Nanobody variants against a Pseudomonas PemK/MazF toxin

Target, a type II toxin-antitoxin system PemK/MazF family toxin: MAKRFIPLPAPGDIVWCKFPETVGTPGPKRRPCLILGVFDDDHRVRVCYGTSRKTGPEEIFSGEFVMDPQDDGFEISGLGPRTKFDLNNTFDLPFTDRWFHPHRATTLPVPPPKMGTLHPSFMQAIRKALGRE

Starting nanobody: QVQLVESGGGSAQPGGSLRLSCAVSGSSRHVPWIGWFRQAPGKQRELVARIITSFNVANYADSVKGRFTISRDNGWNTVYLQSNSLKPEDSAVYYCNVKTGRTADSPRYDYWGQGTQVTVSS

The two are predicted to dock like this:
């Protein structure tokens, strides 16, 4: 049986996710994913895909935004490298160890998958990404 | 699984207002995107406004910024488009749209209403 992570995260949290490559199967690689929504009634979260690959300015497309180490507020994200998030590439997943990976930078007995959070200053980048068609 | 019914369309004078409504039924889950599109005769369907529901963030086409406002009720059972300062070029069929998210078990689905006509006299 998959174990639930408790507590649920908040929108804007950044978590290690086994982001699926196909519906029904946890991804083989943990990824930084941004929490877009939290659904208490069935212990689920909505996440979007994050990657440190193809983050150059000419490689950022509709629905994508970037967090860069030089941006103010990057340090609370828990990210290392320049990372892009694809707001259109989402999954709603049970917040369990089947779909998420513990982050070991905590003193908790069962570390949660949370690595950091999105600084509010990035909200304008999100709004702009939603306007890119 | 998701049903959408638009209402509130009709005729308006230039500078007038209409409030469009979209009744959303058949789903118990929060959808990630809810929005309004429109299509005028001879033109492609275009985005007017949408909400990314998780952050409650609205985005607007440039042609309607400052004039139109998208909103919703607490339960996401109804989504509104308050359309102010109407112009003849706003005349179109307006469609409510919902995009579901992929889940552990299901792919994304895209749902459309039947549309409601908005006509602004020239």
């Amino acid at each position: 049986m998959a174990k639930r992570f408790i507590p649920l995260p908040a929108p804007g949290d950044i978590v290690w996710c086994k982001f699926p490559e196909t519906v029904g199967t946890p991804g083989p690689k943990r990824r930084p994913c941004l929490i877009l929504g939290v659904f208490d009634d069935d212990h689920r979260v909505r996440v979007c895909y994050g990657t440190s690959r193809k983050t150059g300015p000419e490689e950022i497309f509709s629905g994508e935004f970037v967090m860069d180490p030089q941006d103010d507020g990057f340090e609370i994200s828990g990210l290392g490298p320049r990372t892009k998030f694809d707001l259109n590439n989402t999954f709603d997943l049970p917040f369990t160890d089947r779909w998420f990976h513990p982050h070991r930078a905590t003193t908790l007995p069962v570390p949660p998958p949370k690595m950091g959070t999105l600084h509010p200053s990035f909200m304008q980048a999100i709004r702009k990404a939603l306007g890119r068609e | 699984q998701v049903q959408l019914v638009e209402s509130g369309g009709g005729s308006a004078q230039p500078g007038g207002s209409l409030r469009l409504s979209c009744a959303v039924s058949g789903s118990s889950r929060h959808v990630p995107w809810i929005g309004w599109f429109r299509q005028a005769p001879g033109k492609q369907r275009e985005l007017v406004a949408r909400i990314i529901t998780s952050f409650n963030v609205a985005n607007y086409a440039d042609s309607v910024k400052g004039r139109f406002t998208i909103s919703r009720d607490n339960g996401w059972n109804t989504v509104y488009l308050q359309s102010n300062s109407l112009k003849p070029e706003d005349s179109a069929v307006y469609y409510c749209n919902v995009k579901t998210g992929r889940t552990a078990d299901s792919p994304r689905y895209d749902y459309w209403g039947q549309g409601t006509q908005v006509t602004v006299s020239s």

Numbering is sequential along each chain and follows no antibody scheme. All mutations are in the binder. Nothing here is measured: the structures and the effects on binding are all computed.

The site spans the target's strands around L36, R46 and N89 to P94, a helix running through M123, R127 and L130, and nearby loops. At the start, the binder's CDR1 lies by target F39, R46 and N88, CDR2 covers target L36 and the helix, and CDR3 runs along target T90 to D92. This design is the first running best.

The first variant, I52L, leaves predicted affinity about level. Binder I52 in CDR2 rests against target L130, and leucine keeps that contact while also reaching target L87. The hydrophobic patch seems to accept either shape. The running best keeps isoleucine.

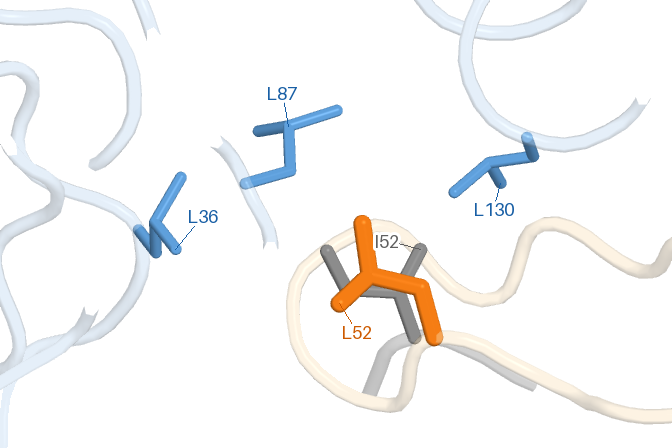
I52L near target L36, L87 and L130, with the old side chain gray, the new one orange and target residues blue. In every panel, a dashed line is a polar contact in that particular model; some don't hold up in repeat predictions, and the text doesn't count them.

S54Y, F55I and A104S together are predicted to weaken binding greatly. In the running best, S54 hydrogen-bonds to the backbone of target L36 and G37, F55 lies among target P11, G12, L36 and M123, and A104 in CDR3 touches target W99. The variant has no reliable placement, so its contacts cannot be read and no single mutation can be blamed.

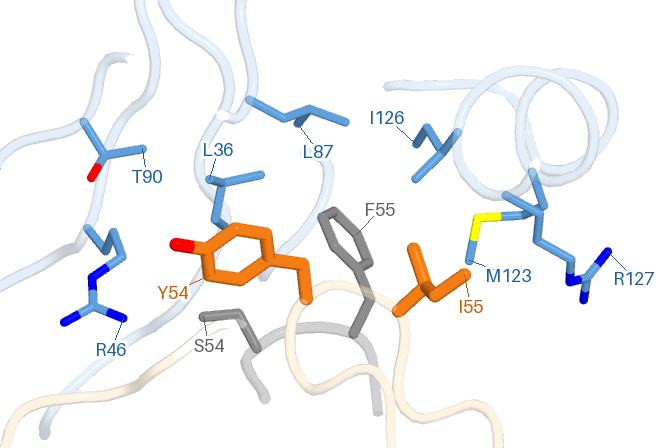
F55I and S54Y, with target residues including L36, M123 and I126.

R102E underperforms in silico. The CDR3 arginine hydrogen-bonds to target N89 and the backbone of target T90. Glutamate loses these bonds, though it still touches target F91 and pairs its backbone with target D92. Bringing a negative charge near that aspartate may add to the cost. It is not kept.

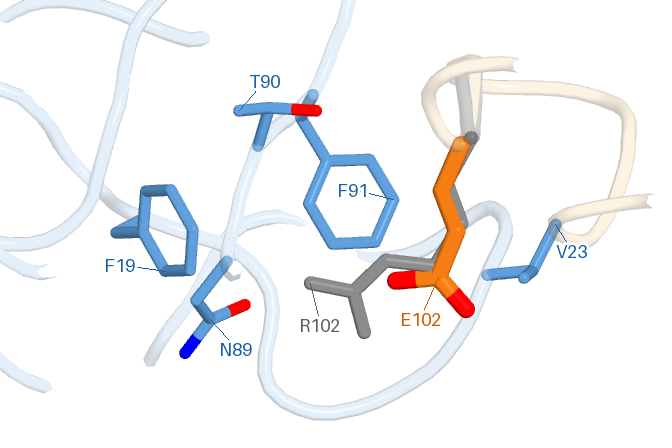
R102E beside target N89, T90 and F91.

With S54G alone, predicted affinity is lower. Glycine gives up the serine's hydrogen bonds to target L36 and G37 and only grazes target P11 and L36. A small polar side chain appears useful against this strand in the starting design, and serine stays.

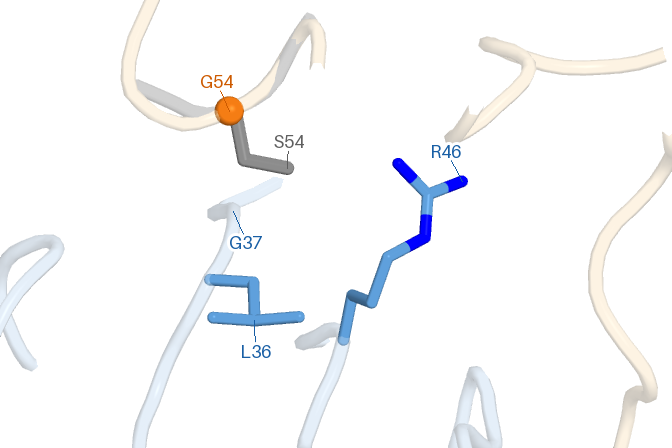
S54G near target L36, G37 and R46.

The combination of H30S, R102G and P107G is predicted to strengthen binding. Serine 30 keeps the backbone bond to target R46, while binder R29 takes over the histidine's contact with target F39. Glycine 102 pairs its backbone with both target T90 and D92, and position 107 remains marginal. CDR3 may lie more closely along the strand without the arginine, but the credit cannot be divided. This becomes the running best.

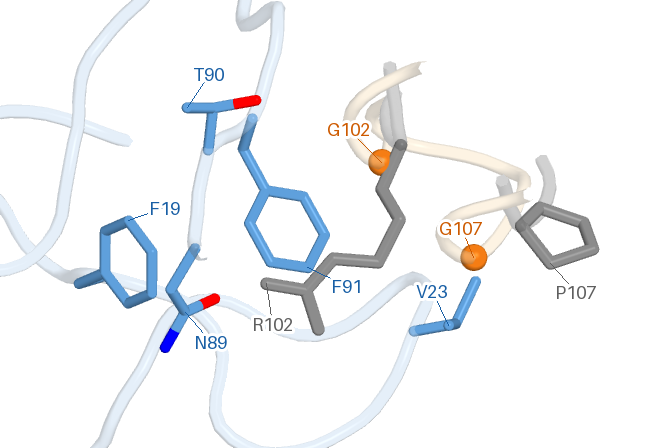
R102G and P107G, with target V23, N89, T90 and F91.

G101A is a better predicted binder. Where glycine hardly reaches target T90, the alanine methyl sits against target T90 and F91, and binder R108 also settles against that threonine. The methyl probably fills a small gap and may steady CDR3. It is carried forward.

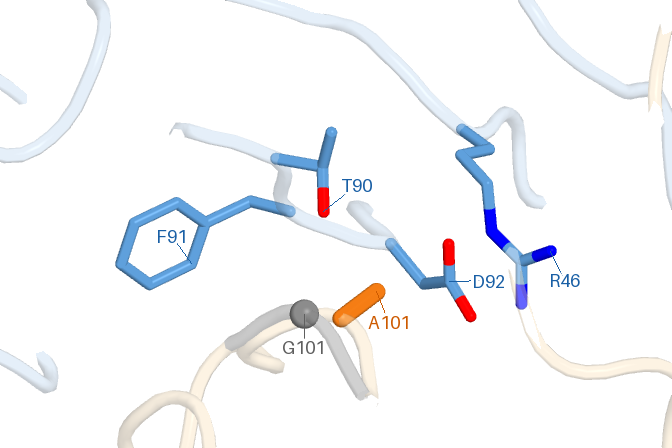
G101A among target R46, T90, F91 and D92.

R29S, S54G and A104V in combination are predicted to be harmless, with no clear gain. Position 29 loses target F39 and a salt bridge to target D42, but also escapes the like charge of target R44. Glycine 54 again loses its bond to target L36, while valine 104 adds target P94 to its contact with target W99. Since S54G alone underperforms earlier, something here may compensate, or the serine may now matter less. The running best stands.

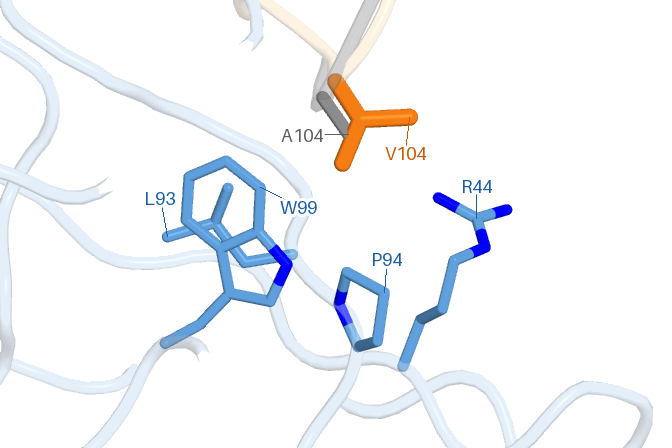
A104V near target L93, P94 and W99.

Mutating three adjacent CDR3 residues, A101N, G102Y and T103V, gives a far poorer predicted binder. Asparagine 101 gains hydrogen bonds to target R46 and D92, but tyrosine 102 loses the backbone pairing with target T90 and D92, and valine 103 makes little contact. The added bulk plausibly lifts the loop off the strand. All three are dropped.

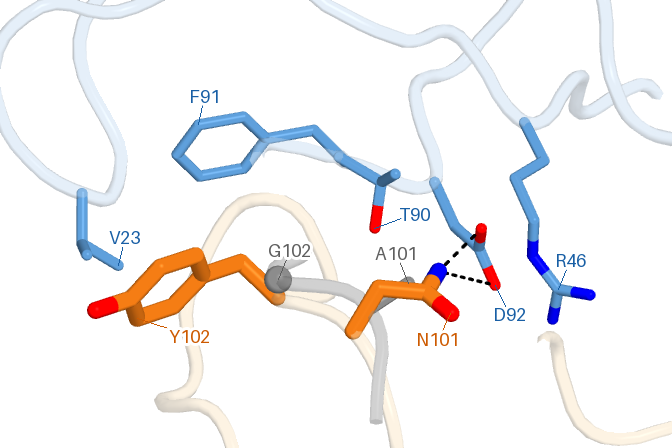
A101N and G102Y near target R46, T90, F91 and D92.

A101L on its own is predicted to be very harmful. Leucine touches target R46, T90 and D92 and no longer F91, while binder P32 loses target R46 and binder R108 loses target T90. The space seems to suit a methyl, with a larger group displacing its neighbours. Alanine stays.

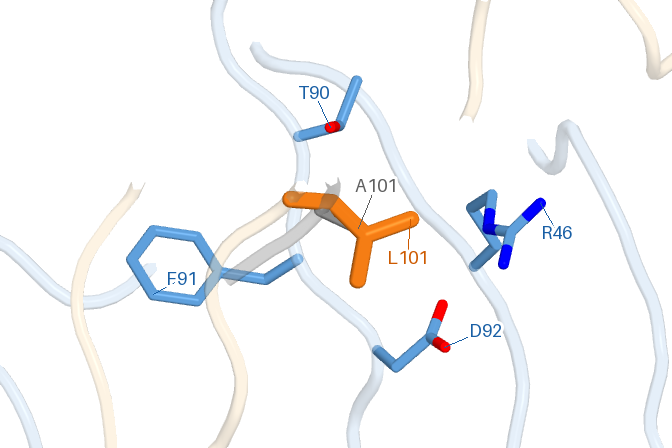
A101L among target R46, T90, F91 and D92.

P32N in CDR1 outperforms the running best in silico. Proline merely leans on target R46, whereas asparagine hydrogen-bonds to target T90 and the backbone of target L87. Binder R29 and V31 also gain backbone bonds to target R46, and R29 adds a salt bridge to target D41. The amide likely suits this polar spot, and removing the ring may let the loop adjust. The mutation is adopted.

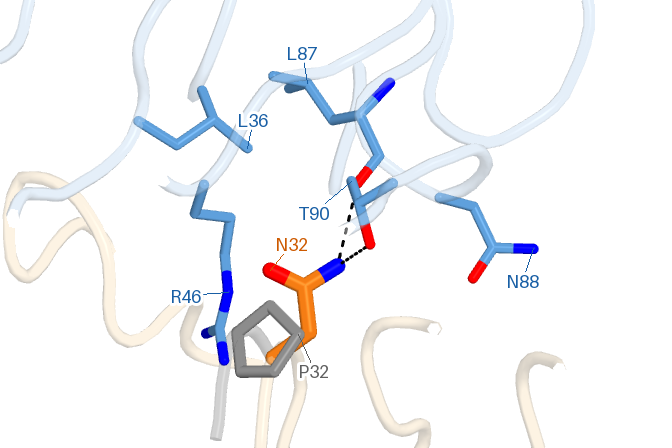
P32N near target R46, L87, N88 and T90.

Predicted affinity is higher with W33I and R50P. Tryptophan 33 spreads over target G63, L87, N88 and L130 and bonds to the L87 backbone, while isoleucine touches just the two leucines. Proline 50 in CDR2 replaces a bond to the backbone of target L130 with nonpolar contact, and binder L47 regains target E133. Compact hydrophobic groups may fit these leucines better, though neither mutation is tested alone. The pair joins the running best.

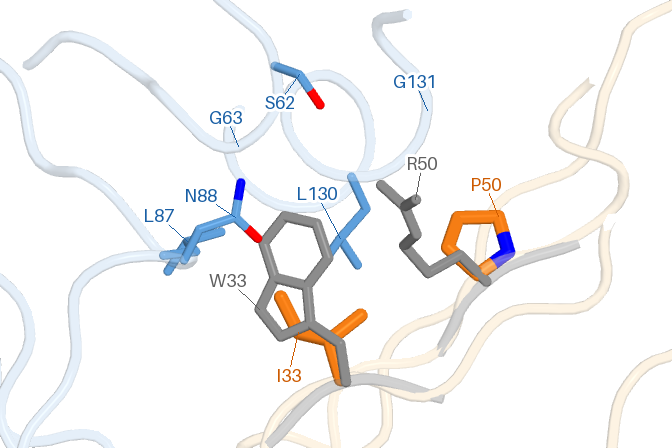
W33I and R50P near target G63, L87, N88 and L130.

F55K with A101Y sharply underperforms in silico, and no dependable complex emerges. Lysine puts a charge where phenylalanine meets the nonpolar target P11, L36, M123 and I126. Tyrosine replaces the methyl beside target R46 and T90, where leucine already seems too large. Either could be responsible, and neither is kept.

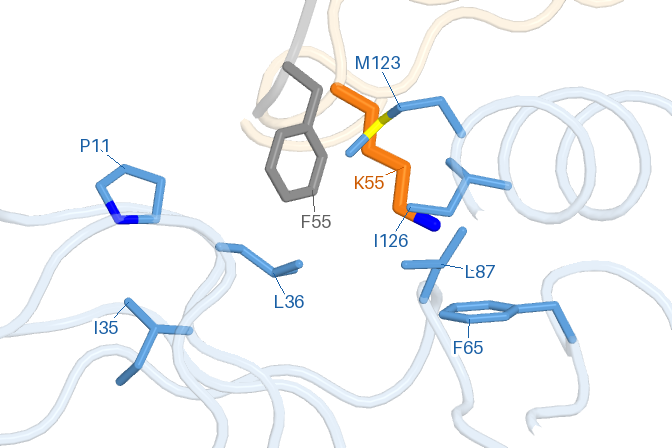
F55K, laid onto the earlier design's pose, near target P11, L36, M123 and I126.

R29S and R108P make little difference to predicted binding. Serine 29 keeps the backbone bond to target R46 but loses target F39 and the salt bridges to target D41 and D42. Proline 108 trades contacts with target N89 and T90 for target F91. Neither arginine looks essential, although opposing effects could cancel. The running best is unchanged.

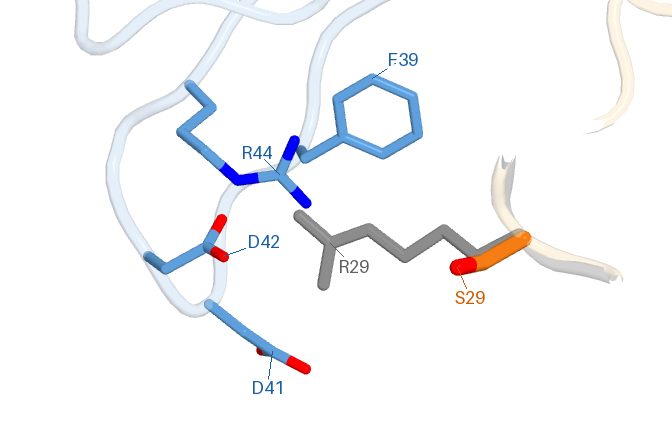
R29S near target F39, D41, D42 and R44.

For F55P, K99N and G102D together, predicted affinity is far lower. They replace the aromatic ring by the target helix, the CDR3 lysine against target N88, and the glycine paired with target T90 and D92. With no trustworthy pose, the cause stays unresolved, though aspartate repeats the acidic charge that fares poorly in R102E. The variant is set aside.

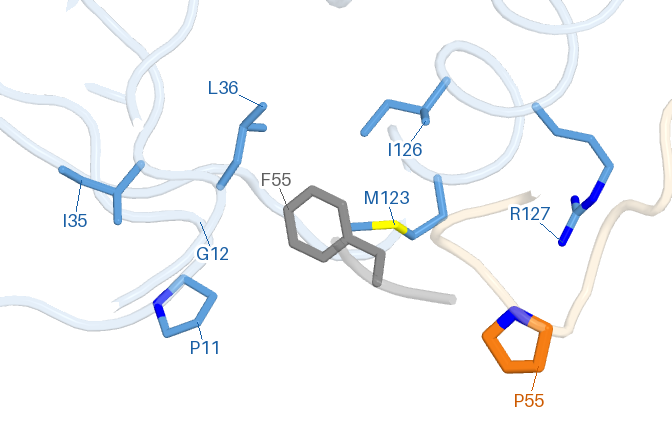
F55P, laid onto the earlier design's pose, near target P11, L36, M123 and I126.

S30P is predicted to be harmless but no more helpful. Serine scarcely contacts target R46, and proline makes a backbone bond to it, but binder R29 loses its own bond there and its salt bridge to target D41. The exchange appears even, and serine remains.

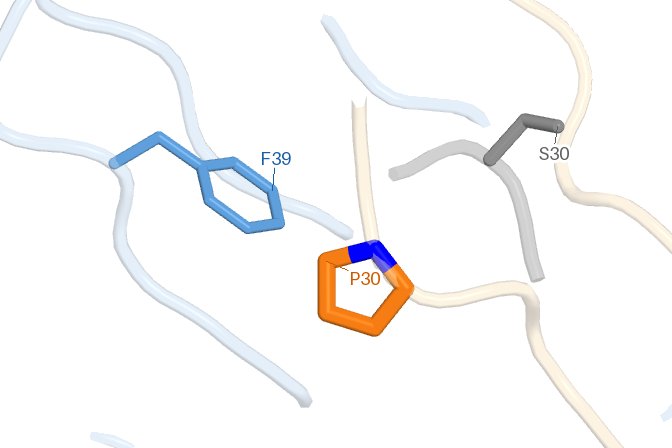
S30P near target F39, with the old binder laid onto the new pose.

A58S in CDR2 performs much like the running best in silico. Both residues bond to target R127 through their backbone, so the added hydroxyl seems to have little to do. It is not adopted.

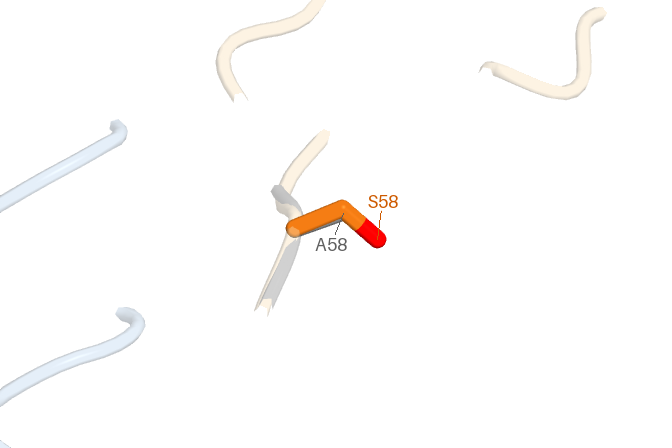
A58S, with no target residue close enough to be drawn.

Predicted binding is essentially unchanged by R29L. Leucine keeps only the backbone bond to target R46, losing target F39, D41 and D42. As with serine, relief from the like charge of target R44 may offset the lost salt bridges. Arginine is retained.

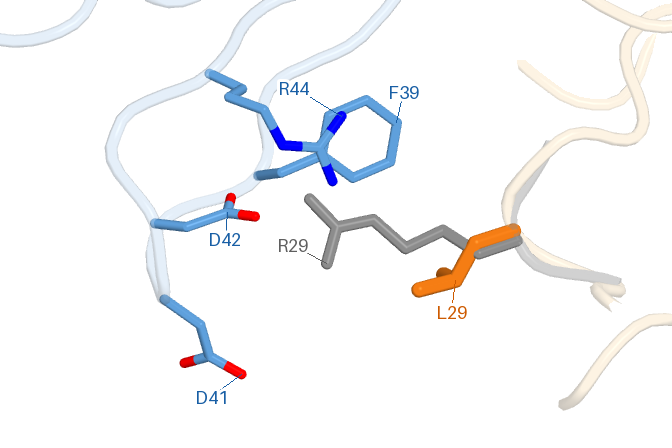
R29L near target F39, D41, D42 and R44.

The overall best carries H30S, P32N, W33I, R50P, G101A, R102G and P107G. It is a far better predicted binder than the start, with a confidently modelled interface.

Final sequence: QVQLVESGGGSAQPGGSLRLSCAVSGSSRSVNIIGWFRQAPGKQRELVAPIITSFNVANYADSVKGRFTISRDNGWNTVYLQSNSLKPEDSAVYYCNVKTAGTADSGRYDYWGQGTQVTVSS

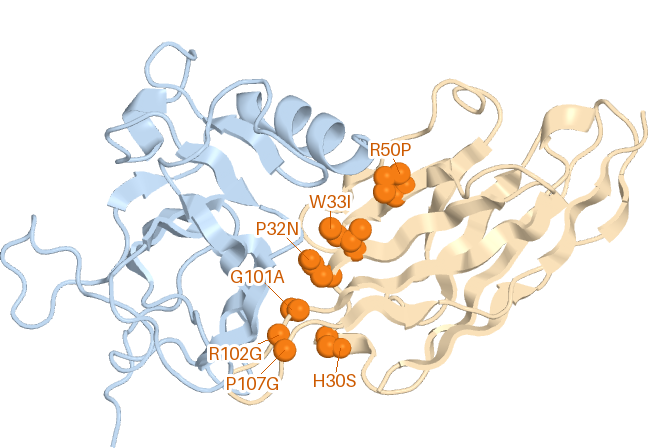
The whole final complex, with the target pale blue, the binder pale orange and side chains that differ from the start as orange spheres.

The predictions favor a CDR3 that lies close along target T90 to D92, with alanine at binder 101 and glycine pairing its backbone at 102. In CDR1 they favor asparagine at 32, bonding to target L87 and T90. Target L87 and L130 suit compact hydrophobic residues at binder 33, 50 and 52, with the evidence for 33 and 50 coming as a pair. Serine 54 is worth keeping against target L36, as is phenylalanine 55 by target P11, M123 and I126, although 55 is only ever replaced alongside other mutations.

Binder positions 29, 30 and 58 tolerate the substitutions tried, and the salt bridges from 29 bring no clear predicted benefit. The predictions argue against anything larger than alanine at 101 and an acidic residue at 102, and less directly against an aromatic ring at 102 or losing the ring at 55.